Client: Which surface of the target does this minibinder cover?

Consultant: It covers a largely hydrophobic stretch of beta strands, with neighbouring loops and the edge of a helix, on the arginine repressor from the Enterobacter cloacae complex. Every verdict on binding, like every structure, comes from computation rather than measurement.

Client: Here is the target sequence: MNPQLRPAPDAARTVSEMVVSVEHNSEFILIHTVAGYGRAVARILDYHQLPEILGVVAGSSIVWVAPRVVKRTALVHKQINYFTQNALIFTKNRLH

And here is the starting binder, our current lead: SERIRRILEAADPGFVPQVIQMLAKIARLRETTPGFVRILENIILSELRRLGEPDDLRAEVRAFLRDAAREHGIRVRFEDDPQ

This is the structural model for those sequences.
């Protein structure tokens, strides 16, 4: 089943609405999120299986993204920025 | 290493399970290097810094990761492992 063909919406919001900033260094990417949305953003990244991402670790308002290839951290940063602008999040009561 | 675990679990009980999951992913890579564990060390150090801890805790973080890997039967290589 392709999840992008079957959204289950009550309310849909782009991931970018929950993302404050996306930063990187030479080793990993940091996604700063609205408080309480770190795990939701991380879950969405895992769901979409971006091939250059090894894995993610989420806190309450931050997501650490490990690139599969460290030399490509800047590329992963660009991929995440494009992804966060177009991905949808379906939320219920999480904004409270 | 027990200090690190206690700090992380007190701040977010879900953080350590995510770290263990990442260790398992690193262990399954066909072409792994100690650099992947170094990335995980840096992620944990970043979280500790956010929590107000000193920034000289790499050795303790590494010990925590060794213990966590051993406890879960995960085999990974660290940068300072002897040859």
């Amino acid at each position: 089943m392709n999840p992008q063909l079957r959204p289950a919406p009550d309310a849909a919001r782009t991931v970018s609405e929950m993302v404050v900033s996306v930063e990187h260094n030479s080793e990993f990417i940091l996604i700063h999120t609205v408080a309480g949305y770190g795990r939701a953003v991380a879950r969405i990244l895992d769901y979409h299986q971006l091939p250059e991402i090894l894995g993610v670790v989420a806190g309450s308002s931050i997501v650490w993204v490990a690139p599969r290839v460290v030399k490509r951290t800047a590329l992963v940063h660009k991929q995440i920025n494009y992804f966060t602008q177009n991905a949808l999040i379906f939320t219920k009561n999480r904004l409270h | 290493s027990e200090r690190i675990r206690r700090i992380l679990e007190a701040a977010d009980p879900g953080f350590v399970p995510q770290v263990i999951q990442m260790l398992a992913k690193i262990a399954r890579l066909r072409e792994t290097t100690p650099g992947f564990v170094r990335i995980l060390e840096n992620i944990i150090l970043s979280e500790l810094r956010r929590l107000g801890e000193p920034d000289d805790l790499r050795a303790e973080v590494r010990a925590f990761l060794r213990d966590a890997a051993r406890e879960h039967g995960i085999r990974v290589r660290f940068e300072d492992d002897p040859q």

What is the expected affinity change for the I43T variant?

Consultant: A decrease. Ile43, in the binder's third helix, rests against the target's Phe28 and Trp64. With threonine, no reliable pose emerges. A smaller, more polar side chain probably suits those aromatic rings poorly.

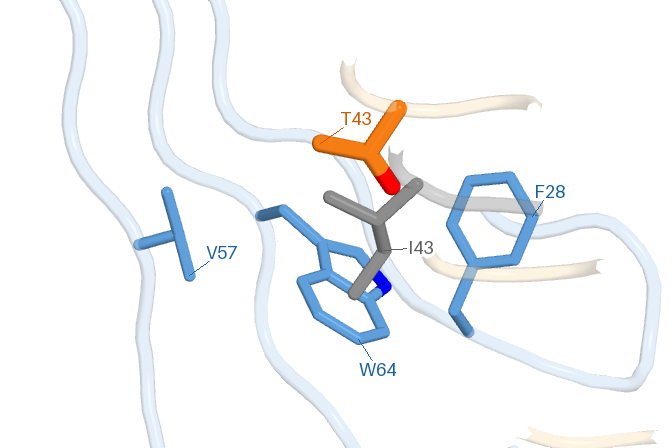
I43T near the target's Phe28, Val57 and Trp64, with the old side chain gray, the new one orange and target residues blue. Each close-up shows one of several predicted models, with close polar atoms joined by dashes; only those that persist from model to model count as bonds in the text.

Client: Does I43N make the binder stickier in the model?

Consultant: No, less sticky. Again the binder's placement is uncertain. Asparagine is close to isoleucine in size but polar, which suggests that the target's Phe28 and Trp64 prefer a greasy partner.

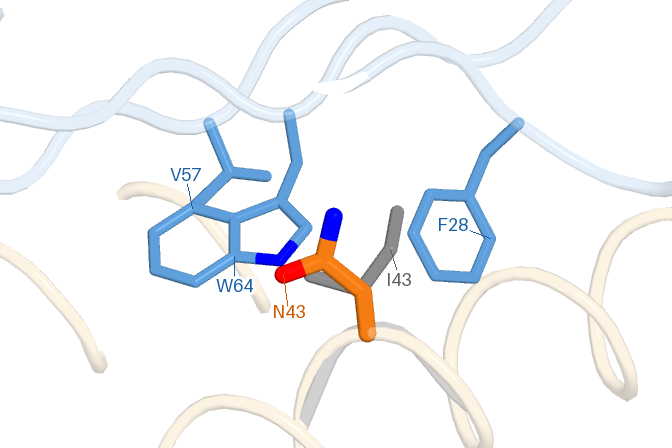
I43N laid onto the earlier pose, near the target's Phe28, Val57 and Trp64.

Client: Predicted gain, loss or no change from F15Y?

Consultant: Essentially no change, so the lead stays. In the binder's second helix, either ring lies against the target's Val57 and Trp64. The added hydroxyl seems tolerated without contributing anything.

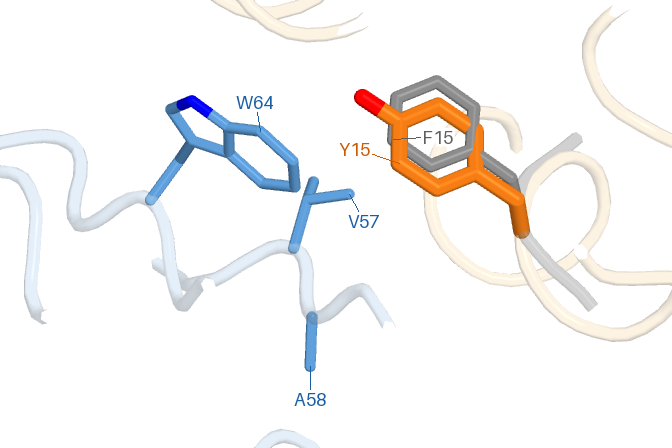
F15Y beside the target's Val57, Ala58 and Trp64.

Client: Is N42R predicted to strengthen or weaken the complex?

Consultant: Neither, so it is not kept. Asn42, in the binder's third helix, hydrogen-bonds to the target's Glu27 and touches Phe28. Arginine forms a salt bridge with Glu27 but leaves Phe28, while the binder's Ile26 reaches the target's Leu54. The gains and losses may simply cancel.

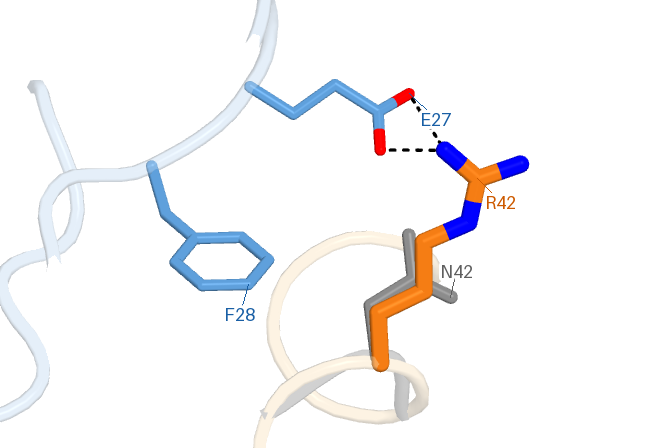
N42R beside the target's Glu27 and Phe28.

Client: How is affinity expected to change with Q18V?

Consultant: It falls sharply. Gln18, in the binder's second helix, lies against the target's Val57 and Ala58 and hydrogen-bonds to the Ala58 backbone. The valine variant has no dependable pose. Its short side chain cannot make that bond, a likely reason for the drop.

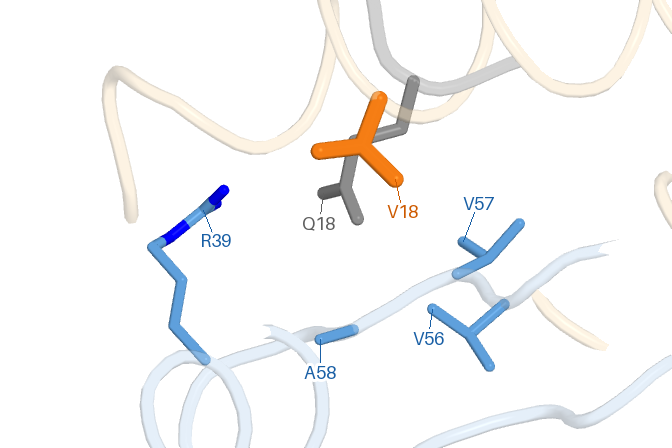
Q18V near the target's Arg39, Val56, Val57 and Ala58.

Client: Is the binder predicted to be stickier with N42M?

Consultant: Yes, stickier, and this becomes the current lead. Methionine gives up asparagine's hydrogen bond to the target's Glu27 but keeps contact with Phe28, while the binder's Arg38 now forms a salt bridge with Glu27. Plausibly this divides the work well, with a flexible hydrophobic chain on the ring and a neighbour handling the charge.

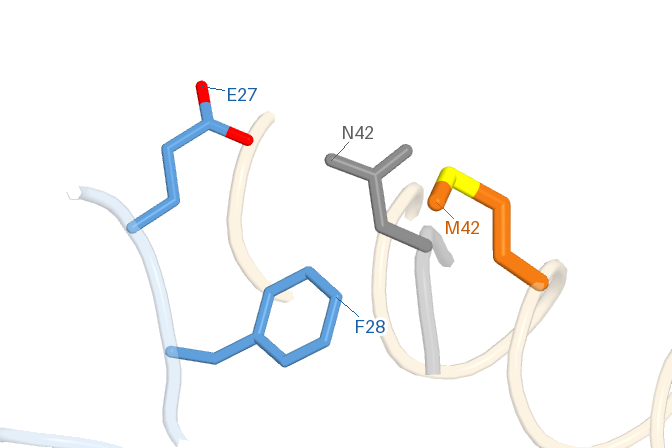
N42M beside the target's Glu27 and Phe28.

Client: Does the model give a gain, a loss or no change for Q18Y?

Consultant: A large loss. The binder can no longer be placed with confidence. Tyrosine can form hydrogen bonds, but its rigid ring probably cannot reproduce glutamine's fit against the target's Val57 and the Ala58 backbone. Neither a smaller nor a larger residue has replaced it well.

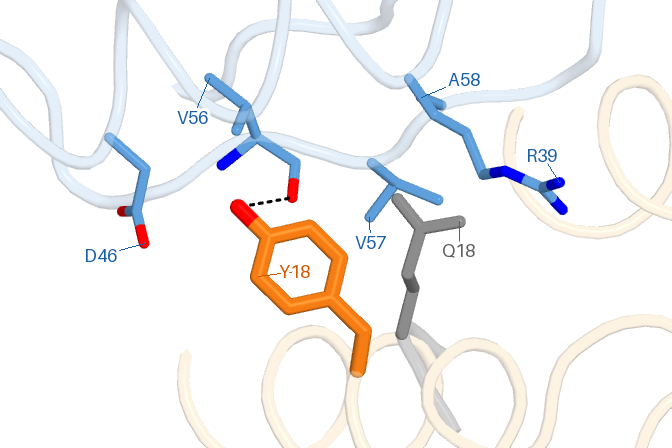
Q18Y near the target's Arg39, Asp46, Val56, Val57 and Ala58.

Client: Does D12G strengthen or weaken the modelled complex?

Consultant: It weakens it. Asp12, in a binder loop, forms a salt bridge with Arg39 on the target's helix, whereas glycine makes no lasting contact. Losing the charge pair is the likely cost, and a looser loop may add to it.

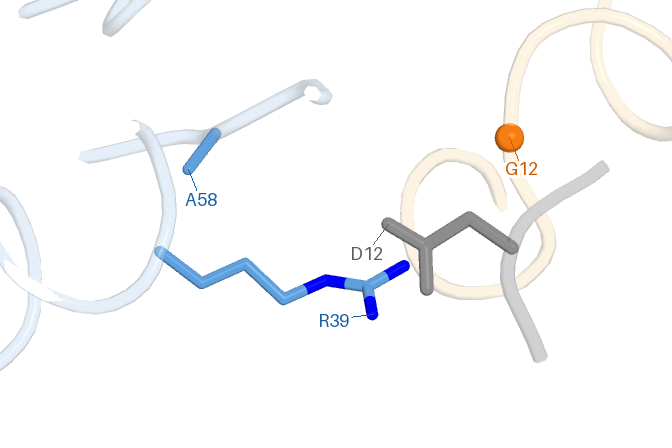
D12G near the target's Arg39 and Ala58.

Client: What affinity change is expected from L29W?

Consultant: A decrease. Leu29, in the loop after the binder's second helix, touches the target's Leu54. Tryptophan keeps that contact and reaches Arg68, and the binder's Phe36 gains the target's Pro67. These added contacts do not explain the decline, though the bulky ring may be awkward to accommodate.

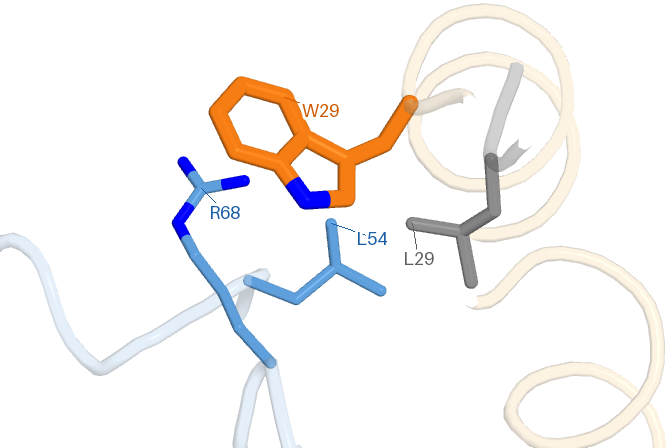
L29W beside the target's Leu54 and Arg68.

Client: Would I39V make the binder stickier, as modelled?

Consultant: No, less sticky. In the current lead, Ile39 of the third helix touches the target's Glu27, Phe28 and Trp64, but valine touches Ala66 instead. The binder's Ile43 and Ser46 gain contacts, while its Lys25 loses the target's Leu54 and its Phe36 loses Val70. Shortening this side chain seems to let the interface settle into a poorer arrangement.

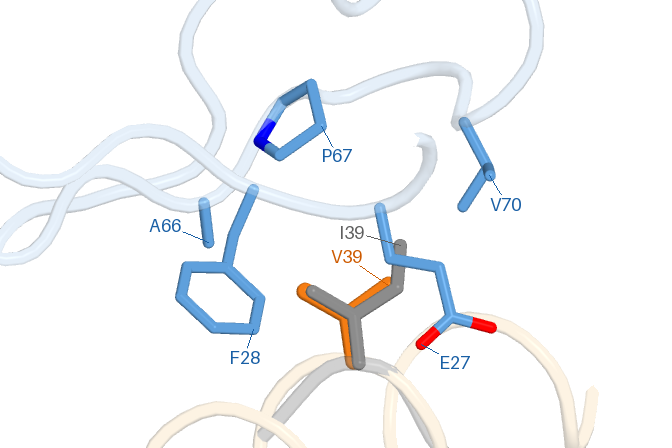
I39V, with the old binder laid onto the new pose, near the target's Glu27, Phe28, Ala66, Pro67 and Val70.

Client: Computed gain, loss or no change from F36H?

Consultant: A gain, making this the current lead. Phe36, in the binder's third helix, rests on the target's Leu54 and Val70. Histidine instead hydrogen-bonds to the backbone of Arg68, and a polar ring may suit that target loop better.

Other contacts shift too, so the bond may not be the whole reason. The binder's Phe15 gains the target's Trp64, its Ile26 gains Leu54, its Ile39 trades Phe28 for Ala66, and its Met22 leaves Val57.

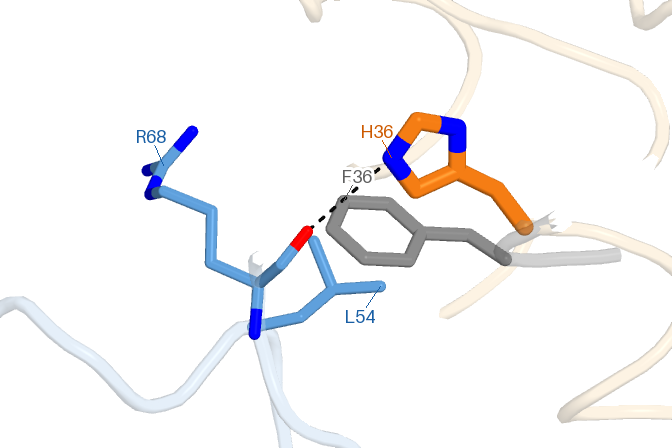
F36H, with the old binder laid onto the new pose, near the target's Leu54 and Arg68.

Client: Should we expect F15E to strengthen or weaken the complex?

Consultant: To weaken it greatly. Phenylalanine covers the target's Val57 and Trp64, and glutamate retains only Trp64. The binder's Ser46 also loses its hydrogen bond and packing with Trp64. Since tyrosine is tolerated, this hydrophobic patch appears to want a ring rather than a charge.

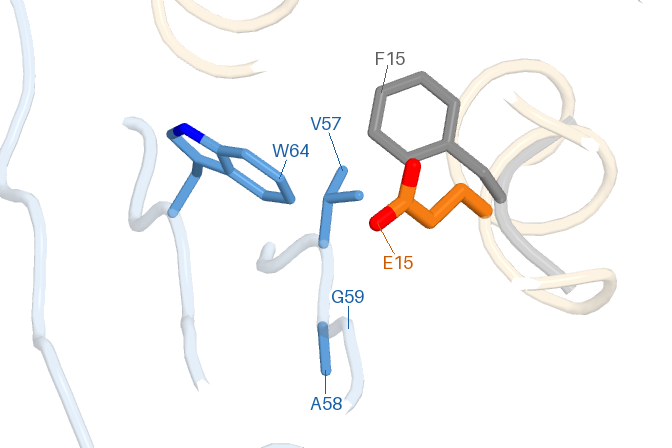
F15E near the target's Val57, Ala58, Gly59 and Trp64.

Client: What is the expected affinity change for S46D?

Consultant: An increase, and the swap joins the current lead. Ser46, in the binder's third helix, touches and hydrogen-bonds to the target's Trp64. Aspartate keeps a hydrogen bond there and packs against Phe28. Its carboxylate may be a better acceptor for the tryptophan's ring NH.

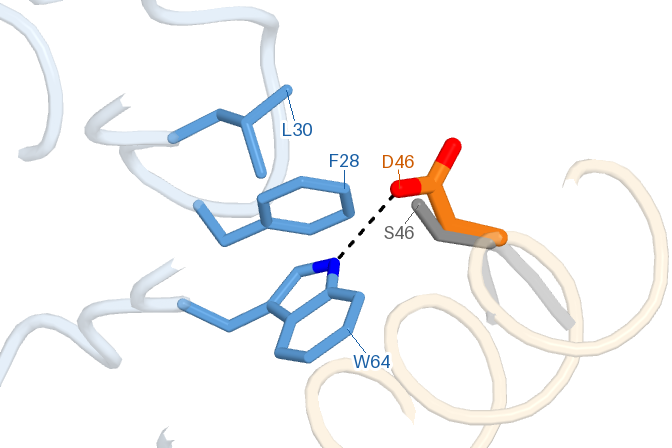
S46D beside the target's Phe28, Leu30 and Trp64.

Client: Does R50Q give a stickier binder in the prediction?

Consultant: No, a far less sticky one. Arg50, further along the binder's third helix, lies against the target's Ile62. Glutamine only grazes Ile62 and Trp64. Lost reach may matter, as may lost charge, though the contacts show no salt bridge for this arginine.

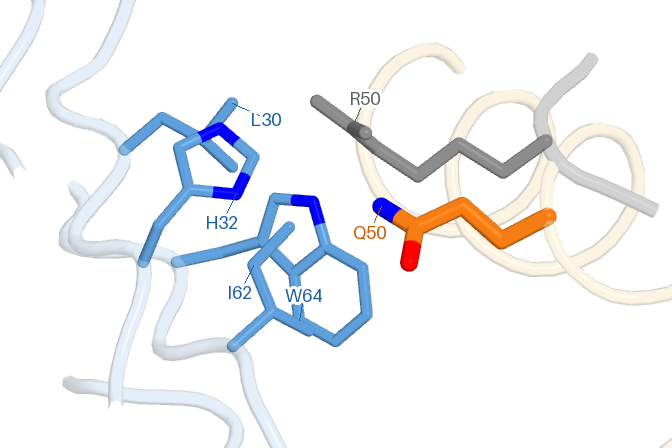
R50Q near the target's Leu30, His32, Ile62 and Trp64.

Client: And R50F: predicted gain, loss or no change?

Consultant: A loss, though milder than with glutamine. Phenylalanine keeps arginine's contact with the target's Ile62 and adds Trp64. Packing may recover some ground, but it does not explain arginine's advantage, which could lie in its charge or flexibility.

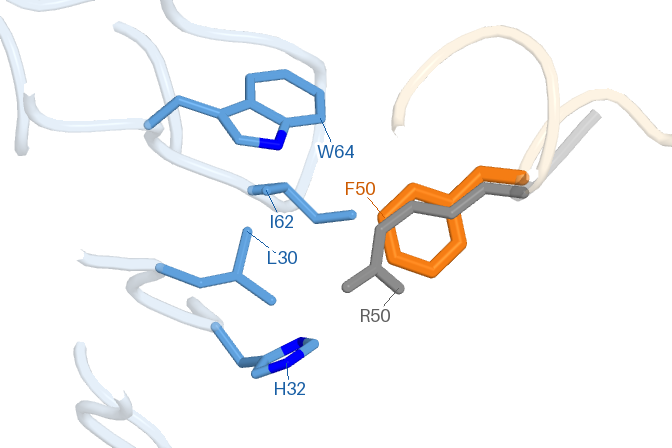
R50F near the target's Leu30, His32, Ile62 and Trp64.

Client: Does E47Q strengthen or weaken the predicted complex?

Consultant: It strengthens it, so this step gives us the current lead. Both glutamate and glutamine, in the binder's third helix, lie against the target's Trp64, and the binder's Arg38 now also packs against the target's Glu27. The contacts change little, but a neutral amide may be easier to place beside the ring, especially next to the binder's Asp46.

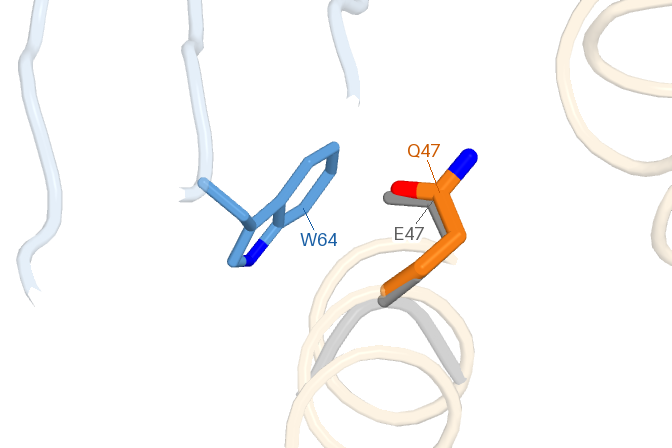
E47Q beside the target's Trp64.

Client: What should M22L do to computed affinity?

Consultant: Nothing to speak of, and methionine stays. Met22, in the binder's second helix, spans the target's Leu54, Gly55, Val56 and Ala66. Leucine keeps all but Val56, so a hydrophobic side chain of similar size seems sufficient.

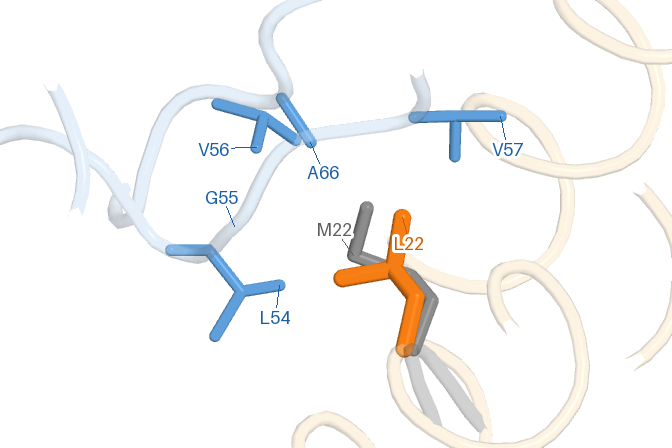
M22L against the target's Leu54, Gly55, Val56, Val57 and Ala66.

Client: Is I43Y expected to make the binder stickier?

Consultant: No, much less sticky. Tyrosine keeps the target's Trp64 but trades Phe28 for Val57. The binder's Ile39 loses the target's Ala66 and Pro67, and its Met42 loses Glu27. The large ring probably displaces the helix. Taken with threonine and asparagine, this suggests that both size and hydrophobicity matter here.

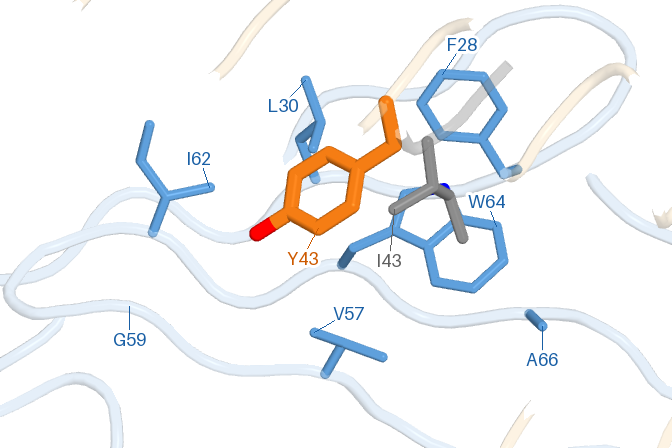
I43Y among the target's Phe28, Leu30, Val57, Gly59, Ile62, Trp64 and Ala66.

Client: Modelled gain, loss or no change from M22W?

Consultant: A large loss. Tryptophan keeps methionine's contacts, adds the target's Val57 and hydrogen-bonds to the Val56 backbone. However, the binder's Arg38 and Ile39 stop packing against the target's Glu27, and Ile39 also leaves Pro67. Extra bulk on the second helix may lever the third out of position.

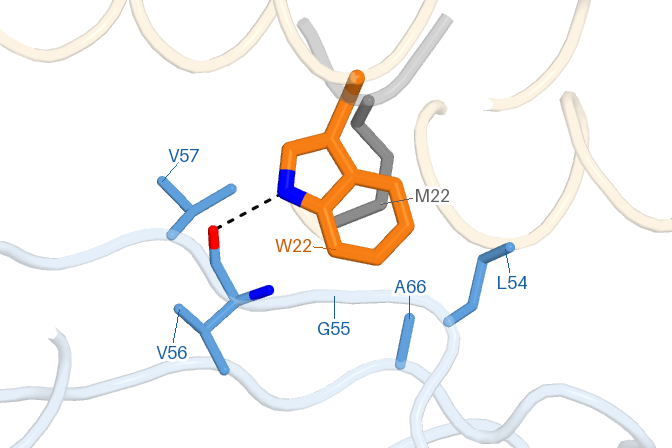
M22W against the target's Leu54, Gly55, Val56, Val57 and Ala66.

Client: Which design comes out best overall?

Consultant: The one carrying N42M, F36H, S46D and E47Q, all in the third helix. It is predicted to bind far better than the start, with a confidently modelled interface.

Its sequence is: SERIRRILEAADPGFVPQVIQMLAKIARLRETTPGHVRILEMIILDQLRRLGEPDDLRAEVRAFLRDAAREHGIRVRFEDDPQ

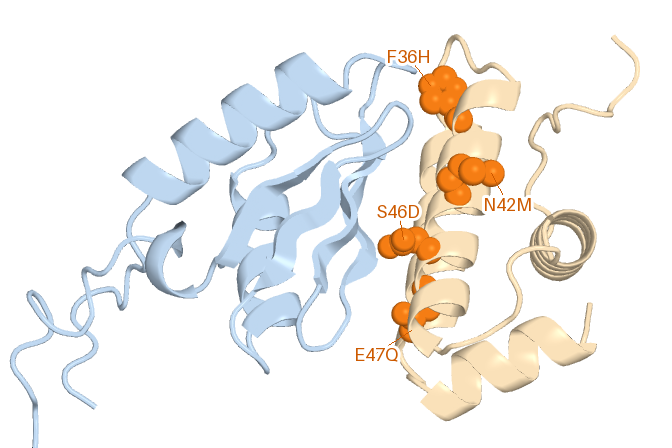
The whole final complex, with the target pale blue, the binder pale orange and side chains that differ from the start as orange spheres.

Client: So what does this target want from a binder?

Consultant: The predictions favor well-fitted hydrophobic side chains over the target's strands. On the binder, that means an aromatic ring at position 15 for Val57 and Trp64, methionine or leucine at 22 for the patch around Leu54, and leucine at 29 beside it. They also favor isoleucine at 39 and 43, with methionine at 42, around the target's Phe28 and Ala66.

Among polar contacts, they favor the binder's Asp12 for the target's Arg39, Gln18 for the Ala58 backbone and His36 for the Arg68 backbone, with Arg38 pairing with Glu27. The target's Trp64 is best served by the binder's Asp46 and a neutral Gln47, and its Ile62 by Arg50.

The predictions argue against a negative charge at binder position 15, small polar residues at 43, shortening 39, and giving up Asp12, Gln18 or Arg50. They also discourage large rings at 22, 29 and 43, even where those rings make new contacts.